# Designing a minibinder against a terminase small subunit

The target is a terminase small subunit from Mycobacteriales. The binding site is mostly helical, with short strands and loops alongside, and mixes hydrophobic side chains with charged ones.

Target sequence: MASSDFAPDATMPVPAPDGLGSSGTALWFGIANDYELRSDELRILEDACREADLIDALADRLEHEDLLITGSQGQTVINPLVGELRQHRSVLSTLLQRLKLSGDDGDSPEERSAQMRSLANRRWKRDGA

Starting binder, 79 residues: SLSQTEQITLLLIEYLELEMEMEGYDPEVEEILEYARRNKGSEEVAEMLKKAVEILTEPGLEDNWDSAKEYLKEWMKKQ

A model of the two together, with the target as the first chain:
Amino acid sequence: MASSDFAPDATMPVPAPDGLGSSGTALWFGIANDYELRSDELRILEDACREADLIDALADRLEHEDLLITGSQGQTVINPLVGELRQHRSVLSTLLQRLKLSGDDGDSPEERSAQMRSLANRRWKRDGA
Amino acid sequence: SLSQTEQITLLLIEYLELEMEMEGYDPEVEEILEYARRNKGSEEVAEMLKKAVEILTEPGLEDNWDSAKEYLKEWMKKQ
């Protein structure tokens, strides 16, 4: 089928990539339902969704480990997973900002980026937090 | 030579400063971290900072930084 840039299904959300968990799936449809994304933006969105799932997995691991641990020299250090979690949250933020820069439709860059970060963060909440 | 409590407090302050750098400057949080630095020998201060970092790492929380800041600010009001 020779499709134009405006495929017949442009008003329907693109299916989520295989293998996303709950946070990644929620982020995918939370953005894909509200924004018309190009294929390069969909690749960035997929990476963001996988980061969201990784962040969940890291946070789940930290629930079962001590925040402060003993280093190899006997010193107290912060569990390295804490730093990894922060770094991956930063990666997620960067990916969401790239989506904003790629798809400017009159919204300011800061406004669209803040909207996407808010959507990603909502899907992480635990019930009763 | 710093005590263990002082070392833990300074470590947690450094981590929270890095988090604020990523999430955005908040002068009230900066003042709380300065208070903690002045009182680094207090076990109560170390526990407060530990709890704040635990909030940052809790699974499923939306806006973990906002929750950690709220905890720090509420703790300070009770001092």
């Amino acid at each position: 089928m020779a499709s134009s840039d405006f495929a017949p299904d442009a008003t329907m959300p693109v299916p989520a990539p295989d293998g996303l968990g709950s946070s990644g799936t929620a982020l995918w449809f939370g953005i894909a339902n509200d924004y018309e994304l190009r294929s390069d933006e969909l690749r960035i969105l997929e990476d963001a969704c996988r980061e969201a799932d990784l962040i969940d997995a890291l946070a789940d691991r930290l629930e079962h480990e001590d925040l402060l641990i003993t280093g190899s020299q006997g010193q107290t250090v912060i569990n390295p997973l804490v730093g990894e979690l922060r770094q991956h949250r930063s990666v997620l933020s960067t990916l969401l900002q790239r989506l904003k820069l790629s798809g400017d439709d009159g919204d300011s860059p800061e406004e669209r980026s803040a909207q996407m970060r808010s959507l990603a963060n909502r899907r992480w909440k635990r019930d009763g937090a | 030579s710093l005590s263990q409590t002082e070392q833990i407090t300074l470590l947690l302050i450094e981590y929270l400063e890095l988090e604020m750098e990523m999430e955005g400057y908040d002068p009230e949080v900066e003042e709380i971290l300065e208070y903690a630095r002045r009182n680094k020998g207090s076990e109560e201060v170390a526990e407060m900072l530990k709890k704040a970092v635990e909030i940052l790492t809790e699974p499923g929380l939306e806006d973990n930084w906002d929750s950690a800041k709220e905890y720090l600010k509420e703790w300070m009001k009770k001092q």

All structures and outcomes here come from computation, and none has been measured in an experiment. Each design is compared with the baseline, the best design so far. Substitutions are always in the binder, and target residues are labelled as such.

## 1. Positions 11, 56 and 63

Is predicted binding stronger or weaker with phenylalanine in place of Leu11, tryptophan in place of Leu56 and leucine in place of Asp63? Far weaker.

In the baseline, Leu11 in helix 1 rests on target Val77 and Ile78, Leu56 in helix 3 makes a backbone hydrogen bond to target Arg89, and Asp63 in helix 4 grazes target Asn121. The variant cannot be placed reliably, and no single substitution can be blamed.

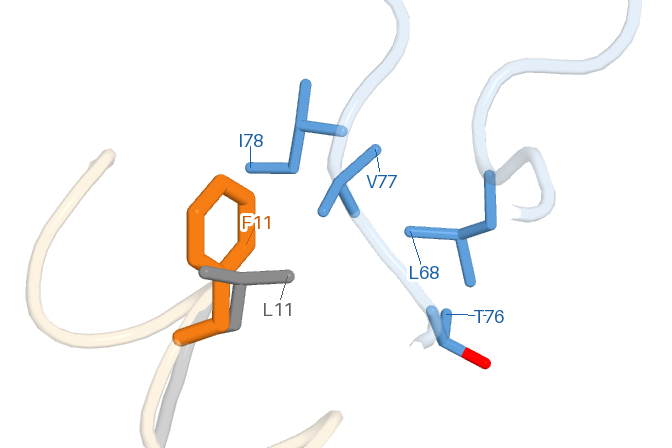
Phenylalanine (new, orange) in place of Leu11 (old, gray), laid onto the baseline pose beside target Val77 and Ile78 (blue). Each close-up shows one of several predicted models, with close polar atoms joined by dashes; the discussion ignores those that don't recur across predictions.

## 2. Positions 59, 63 and 64

Would glutamine in place of Pro59, tyrosine in place of Asp63 and glutamine in place of Asn64 improve the binder? Probably not; the prediction is about unchanged.

Loop position 59 loosens against target Ala59 and Glu63, while Tyr63 reaches target Arg117 and position 64 still only brushes target Arg89. Gains and losses may cancel.

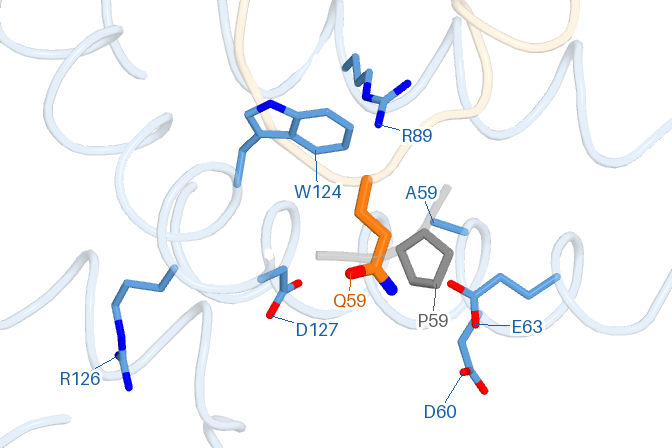
Glutamine in place of Pro59, near target Ala59, Asp60 and Glu63.

## 3. Position 12

With tryptophan in place of Leu12, is the design expected to keep, gain or lose binding? It is likely to lose binding.

Leu12 in helix 1 lies against target Ile78. Tryptophan leaves no dependable model of the complex, perhaps because its ring is too large here.

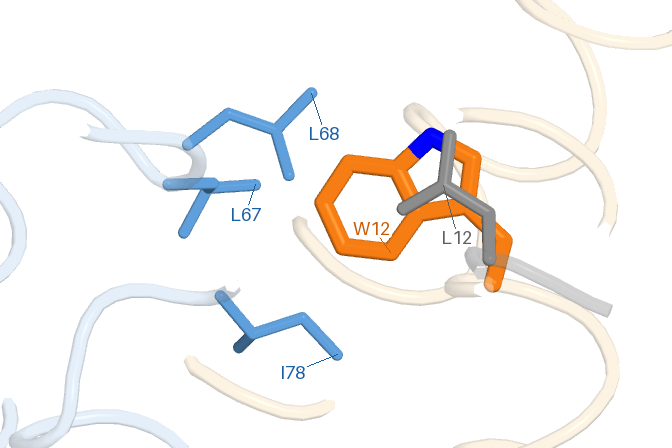
Tryptophan in place of Leu12, with target Leu67, Leu68 and Ile78.

## 4. Positions 60, 61 and 63

With glutamate in place of Gly60, tryptophan in place of Leu61 and serine in place of Asp63, is modelled binding stronger or weaker? Neither; about equal.

All three original residues make only glancing contact. In the loop, Glu60 now forms a backbone hydrogen bond to target Arg89, and Trp61 spreads over a patch including target Leu27, Ala52 and Leu92. The added contact brings no clear benefit.

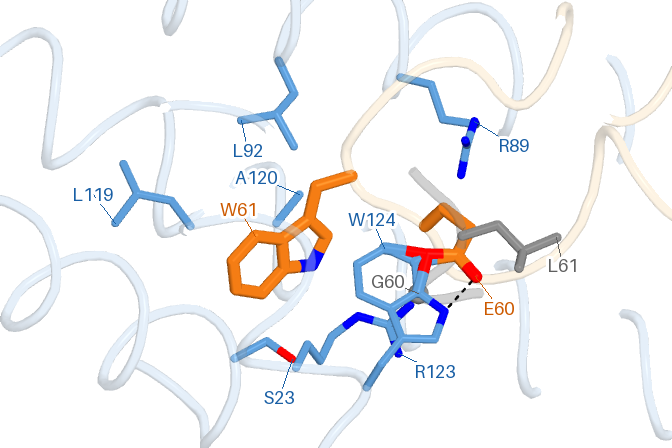
Tryptophan in place of Leu61 and glutamate in place of Gly60, near target Arg89 and Leu92, with the old binder laid onto the new pose.

## 5. Position 54

Would arginine in place of Glu54 make the binder better? Probably, yes; predicted binding improves.

Glu54 in helix 3 hardly reaches target Leu67. Arginine lies against that leucine and hydrogen-bonds to the backbone of target Leu62 and Glu65. Its length and its hydrogen-bond donors, which the glutamate side chain lacks, plausibly explain the gain. Arg54 joins the baseline.

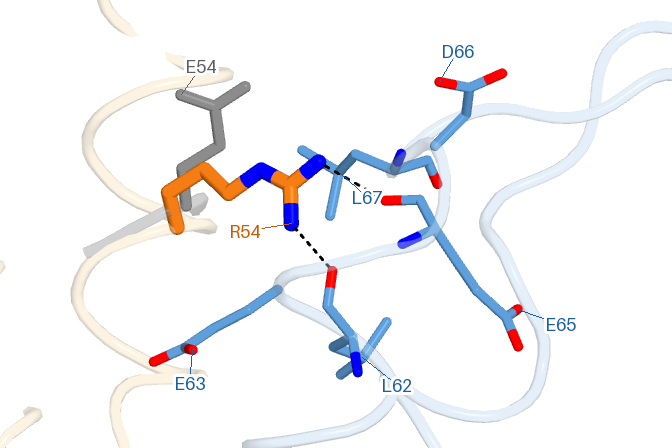
Arginine in place of Glu54, with target Leu62, Glu65 and Leu67.

## 6. Position 11

Should we expect binding to hold, rise or fall with tyrosine in place of Leu11? It is predicted to fall sharply.

Leucine's fit against target Val77 and Ile78 gives way to an uncertain placement of the binder. Together with design 1, this suggests that aromatic rings fit poorly against this strand.

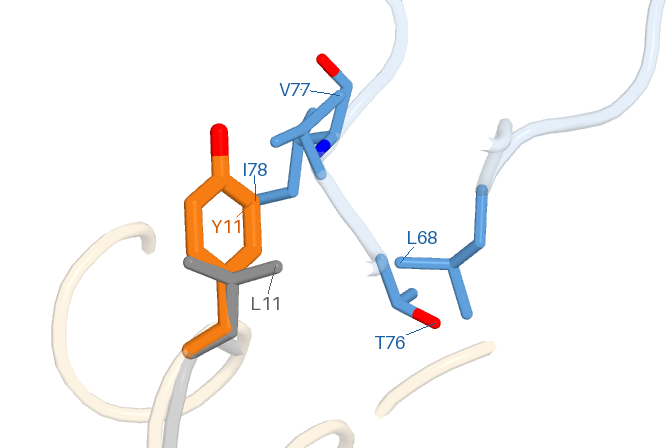
Tyrosine in place of Leu11, laid onto the baseline pose beside target Thr76, Val77 and Ile78.

## 7. Positions 4, 54 and 61

Do histidine in place of Gln4, tyrosine in place of Arg54 and isoleucine in place of Leu61 strengthen or weaken predicted binding? They weaken it.

Tyr54 still meets target Leu67 but loses arginine's hydrogen bonds to the target backbone. That is a plausible cause, though position 61 also shifts from target Ala52 to target Leu92. Position 4 stays peripheral.

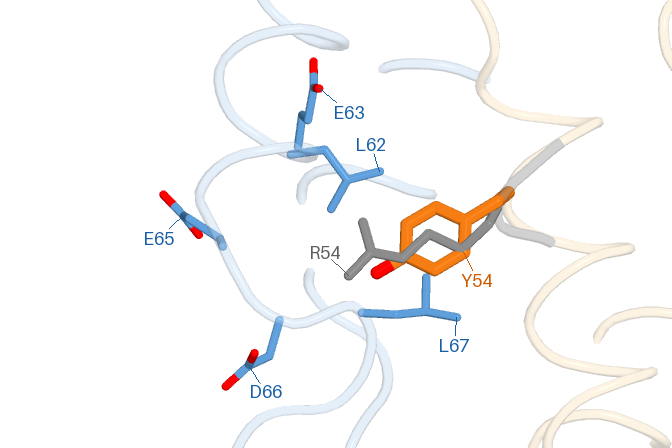
Tyrosine in place of Arg54, with target Leu62, Glu65 and Leu67.

## 8. Positions 11, 58 and 64

Would glycine in place of Leu11, glutamine in place of Glu58 and aspartate in place of Asn64 help? Probably not; the prediction is far worse.

Glycine gives up nearly all of leucine's contact with target Val77 and Ile78. Position 58 moves its backbone hydrogen bond from target Arg89 to target Arg123, which also forms a salt bridge with Asp64. Lost packing may matter, but these effects cannot be separated.

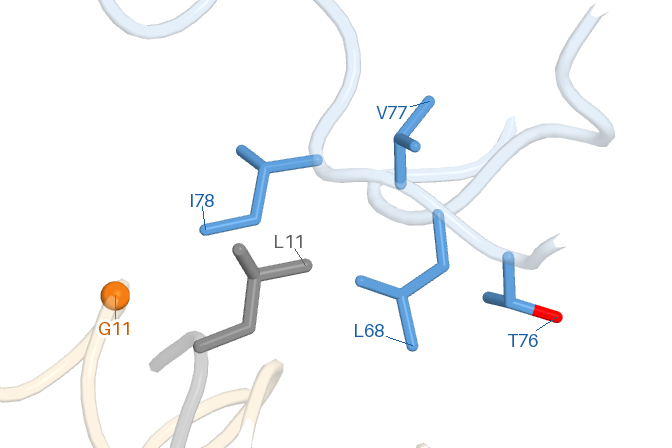
Glycine in place of Leu11, with target Val77 and Ile78.

## 9. Position 15

Is glutamate in place of Tyr15 expected to preserve, increase or reduce binding? It is likely to increase it greatly.

Tyr15 in helix 1 leans on target Ile78, Val82 and Arg86. Glutamate keeps the valine contact and forms a salt bridge with the arginine, so a complementary charge appears to suit this spot better than a bulky ring. Glu15 is carried forward.

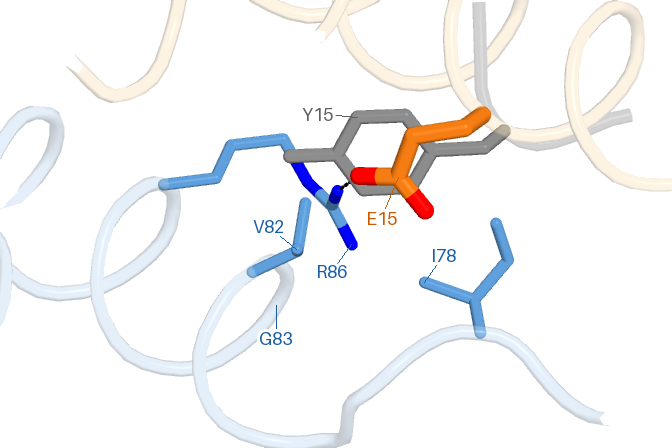
Glutamate in place of Tyr15, with target Ile78, Val82 and Arg86.

## 10. Positions 56, 61 and 64

Is computed binding stronger or weaker with glutamate in place of both Leu56 and Asn64, and glutamine in place of Leu61? Neither; much the same.

Both glutamates form salt bridges with target Arg89, and Glu64 also pairs with target Arg123. However, Gln61 abandons target Ala52 and Trp124, and the binder loop loses backbone hydrogen bonds to target Arg89, possibly offsetting the gains.

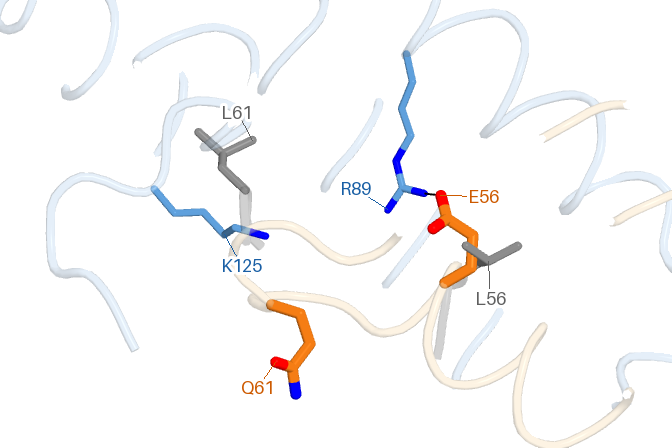
Glutamine in place of Leu61 and glutamate in place of Leu56, near target Arg89 and Lys125, with the old binder laid onto the new pose.

## 11. Positions 21, 58 and 62

Would glutamine in place of both Glu21 and Glu58, with phenylalanine in place of Glu62, make a better binder? Probably, yes; modelled binding is stronger.

Loop residue Glu62 only skims the target, whereas Phe62 settles among target Leu92, Leu96, Ala120, Asn121 and Trp124. Position 21 still makes no steady contact, and position 58 keeps its backbone hydrogen bond to target Arg89. Covering this largely hydrophobic patch is the likeliest explanation, although no design isolates it. All three substitutions enter the baseline.

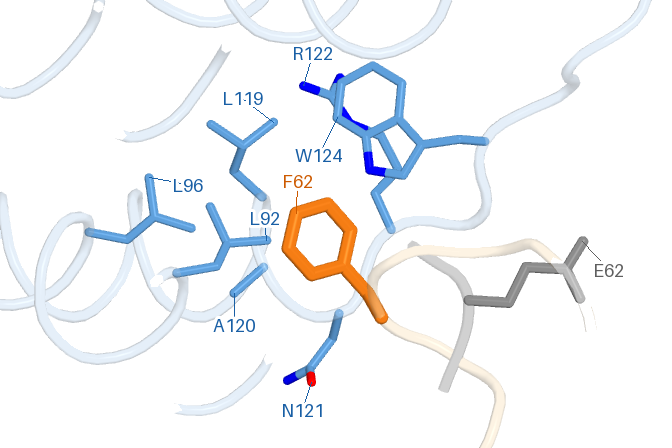
Phenylalanine in place of Glu62, with target Leu92, Leu96 and Trp124.

## 12. Position 15

With serine in place of Glu15, is the design expected to keep, gain or lose binding? It is likely to keep it.

Serine hydrogen-bonds to target Arg86, and binder Glu19 takes over the salt bridge. The gain in design 9 may therefore reflect removing tyrosine or giving the arginine a polar partner, without requiring glutamate at position 15. The baseline retains Glu15.

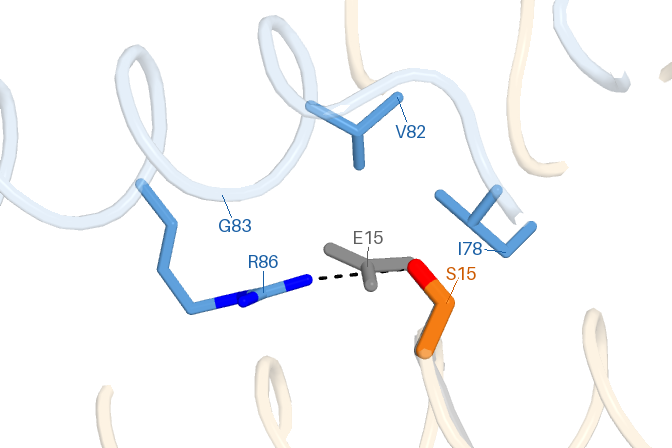
Serine in place of Glu15, with target Val82 and Arg86.

## 13. Position 61

Does glutamate in place of Leu61 make predicted binding stronger or weaker? Weaker.

In this baseline, Leu61 nestles against target Ala52, Ile55, Leu92 and Trp124. Glutamate makes no lasting contact, and neighbouring Phe62 loses target Leu96. Burying a charge on this hydrophobic surface is probably too costly.

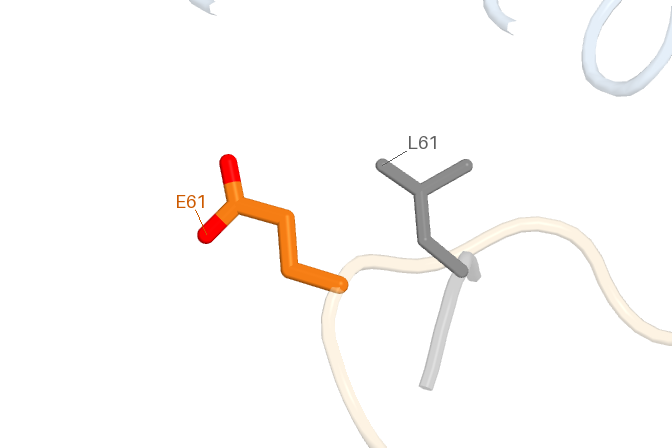
Glutamate in place of Leu61, with the old binder laid onto the new pose and no target residue close enough to draw.

## 14. Positions 11, 18 and 50

Would proline in place of Leu11, arginine in place of Leu18 and methionine in place of Lys50 be an improvement? Probably not; predicted binding looks unchanged.

Pro11 retains only light contact with the target strand, and Arg18 brings a like charge near target Arg86. Met50 in helix 3 may compensate through closer contact with target Leu67 and Leu68. The contacts do not fully explain this tolerance, especially as proline usually disrupts helices.

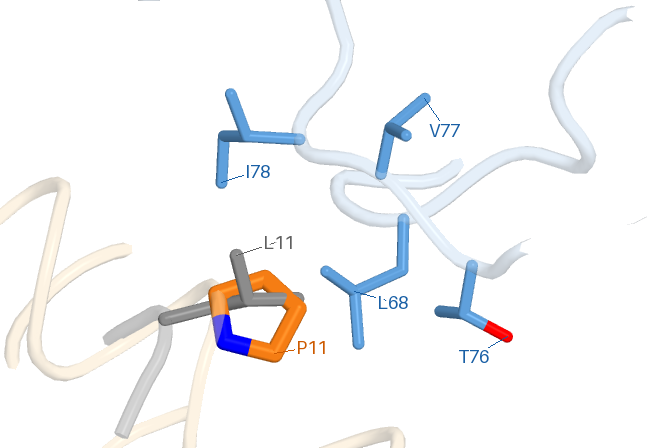
Proline in place of Leu11, with target Leu68, Thr76 and Ile78.

## 15. Positions 22, 56 and 64

Should binding hold, rise or fall with glutamine in place of Met22 and aspartate in place of both Leu56 and Asn64? It is expected to fall steeply.

Position 22 in helix 1 keeps target Arg86 but loses target Ser90. Asp56 preserves the backbone hydrogen bond to target Arg89, while Asp64 loses asparagine's hold on that residue. Neither aspartate forms a salt bridge, perhaps lacking the reach of the glutamates in design 10. Each substitution's share of the loss is unknown.

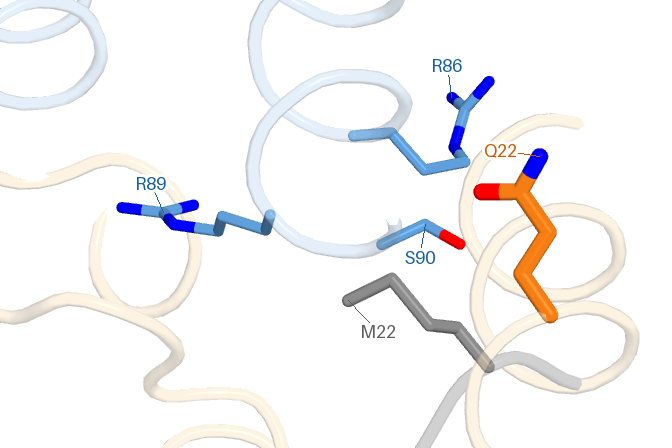
Glutamine in place of Met22, with target Arg86, Arg89 and Ser90.

## 16. Position 19

Would glutamine in place of Glu19 make the binder better? Probably not; the computed result is about the same.

Glu19 in helix 1 only grazes target Arg86, and glutamine sits more closely against it. The charge seems dispensable while Glu15 supplies the salt bridge.

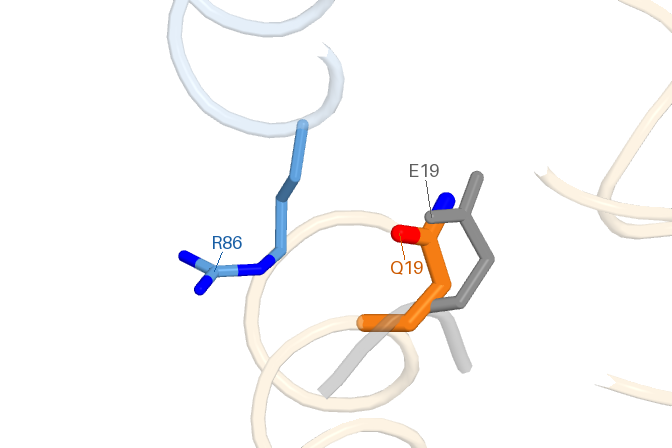
Glutamine in place of Glu19, beside target Arg86.

## 17. Position 18

Is phenylalanine in place of Leu18 predicted to preserve, increase or reduce binding? It is likely to preserve it.

Both side chains rest on target Arg86 from helix 1, and the ring finds no additional partner. With design 14, this suggests a permissive position.

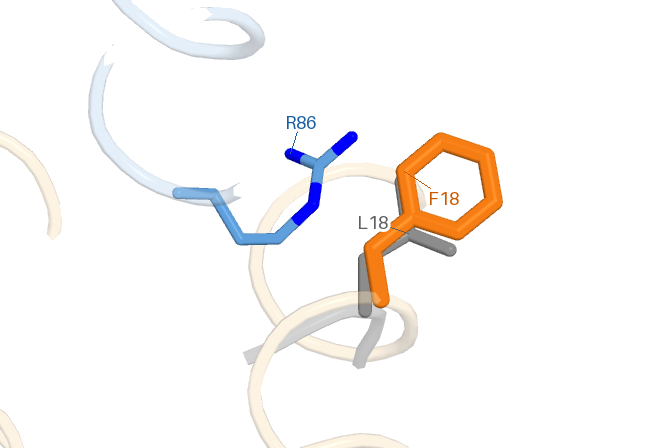
Phenylalanine in place of Leu18, beside target Arg86.

## 18. Positions 11, 54 and 62

Is modelled binding stronger or weaker with alanine in place of Leu11 and glutamate in place of both Arg54 and Phe62? Far weaker.

Ala11 reaches only target Ile78, Glu54 loses the hydrogen bonds to the target backbone, and Glu62 leaves the hydrophobic patch for target Lys125. Each change may contribute.

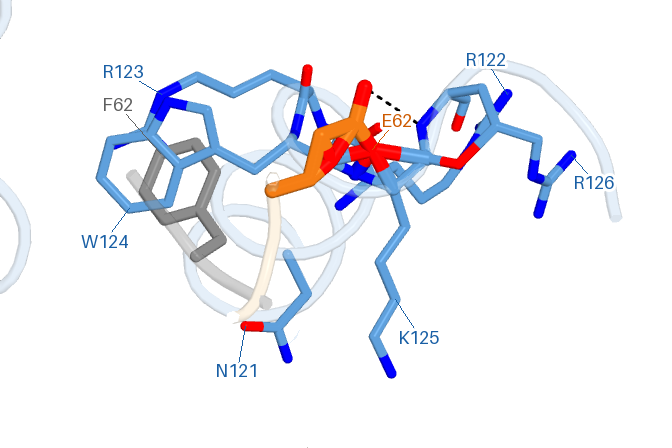
Glutamate in place of Phe62, near target Trp124 and Lys125, with the old binder laid onto the new pose.

## The best design and what the target wants

Design 11 ranks best overall, with far stronger predicted binding than the start. It carries Glu15, Gln21, Arg54, Gln58 and Phe62.

Final sequence: SLSQTEQITLLLIEELELEMQMEGYDPEVEEILEYARRNKGSEEVAEMLKKAVRILTQPGLFDNWDSAKEYLKEWMKKQ

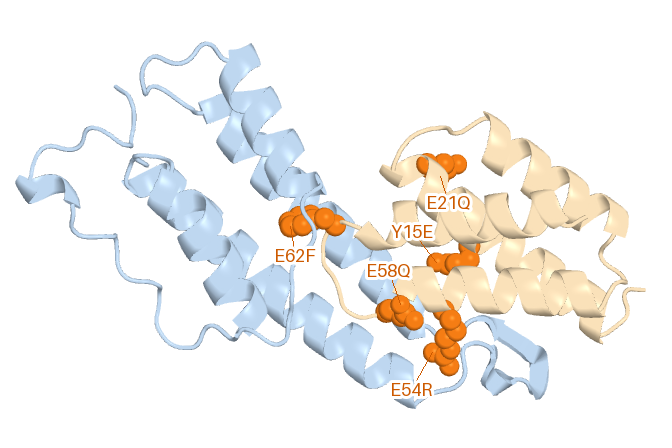
The whole final complex, with the target pale blue, the binder pale orange and side chains that differ from the start as orange spheres.

Along helix 1, the predictions favor leucines at positions 11 and 12, near the target strand bearing Ile78, and glutamate or serine at 15, facing target Arg86. Positions 18 and 19 are more forgiving.

In helix 3, they favor arginine at 54, which donates hydrogen bonds to the target backbone. In the following loop, they favor leucine at 61 and phenylalanine at 62 to cover the hydrophobic surface around target Leu92 and Trp124. Backbone hydrogen bonds from positions 56, 58 and 60, together with Asn64, hold target Arg89.

The predictions argue against aromatic rings at 11, 12 and 15, and against glutamate at 54 or 61. Less certainly, since they appear only in combinations, glycine or alanine at 11, glutamine at 22, glutamate at 62 and aspartate at 56 or 64 are also best avoided.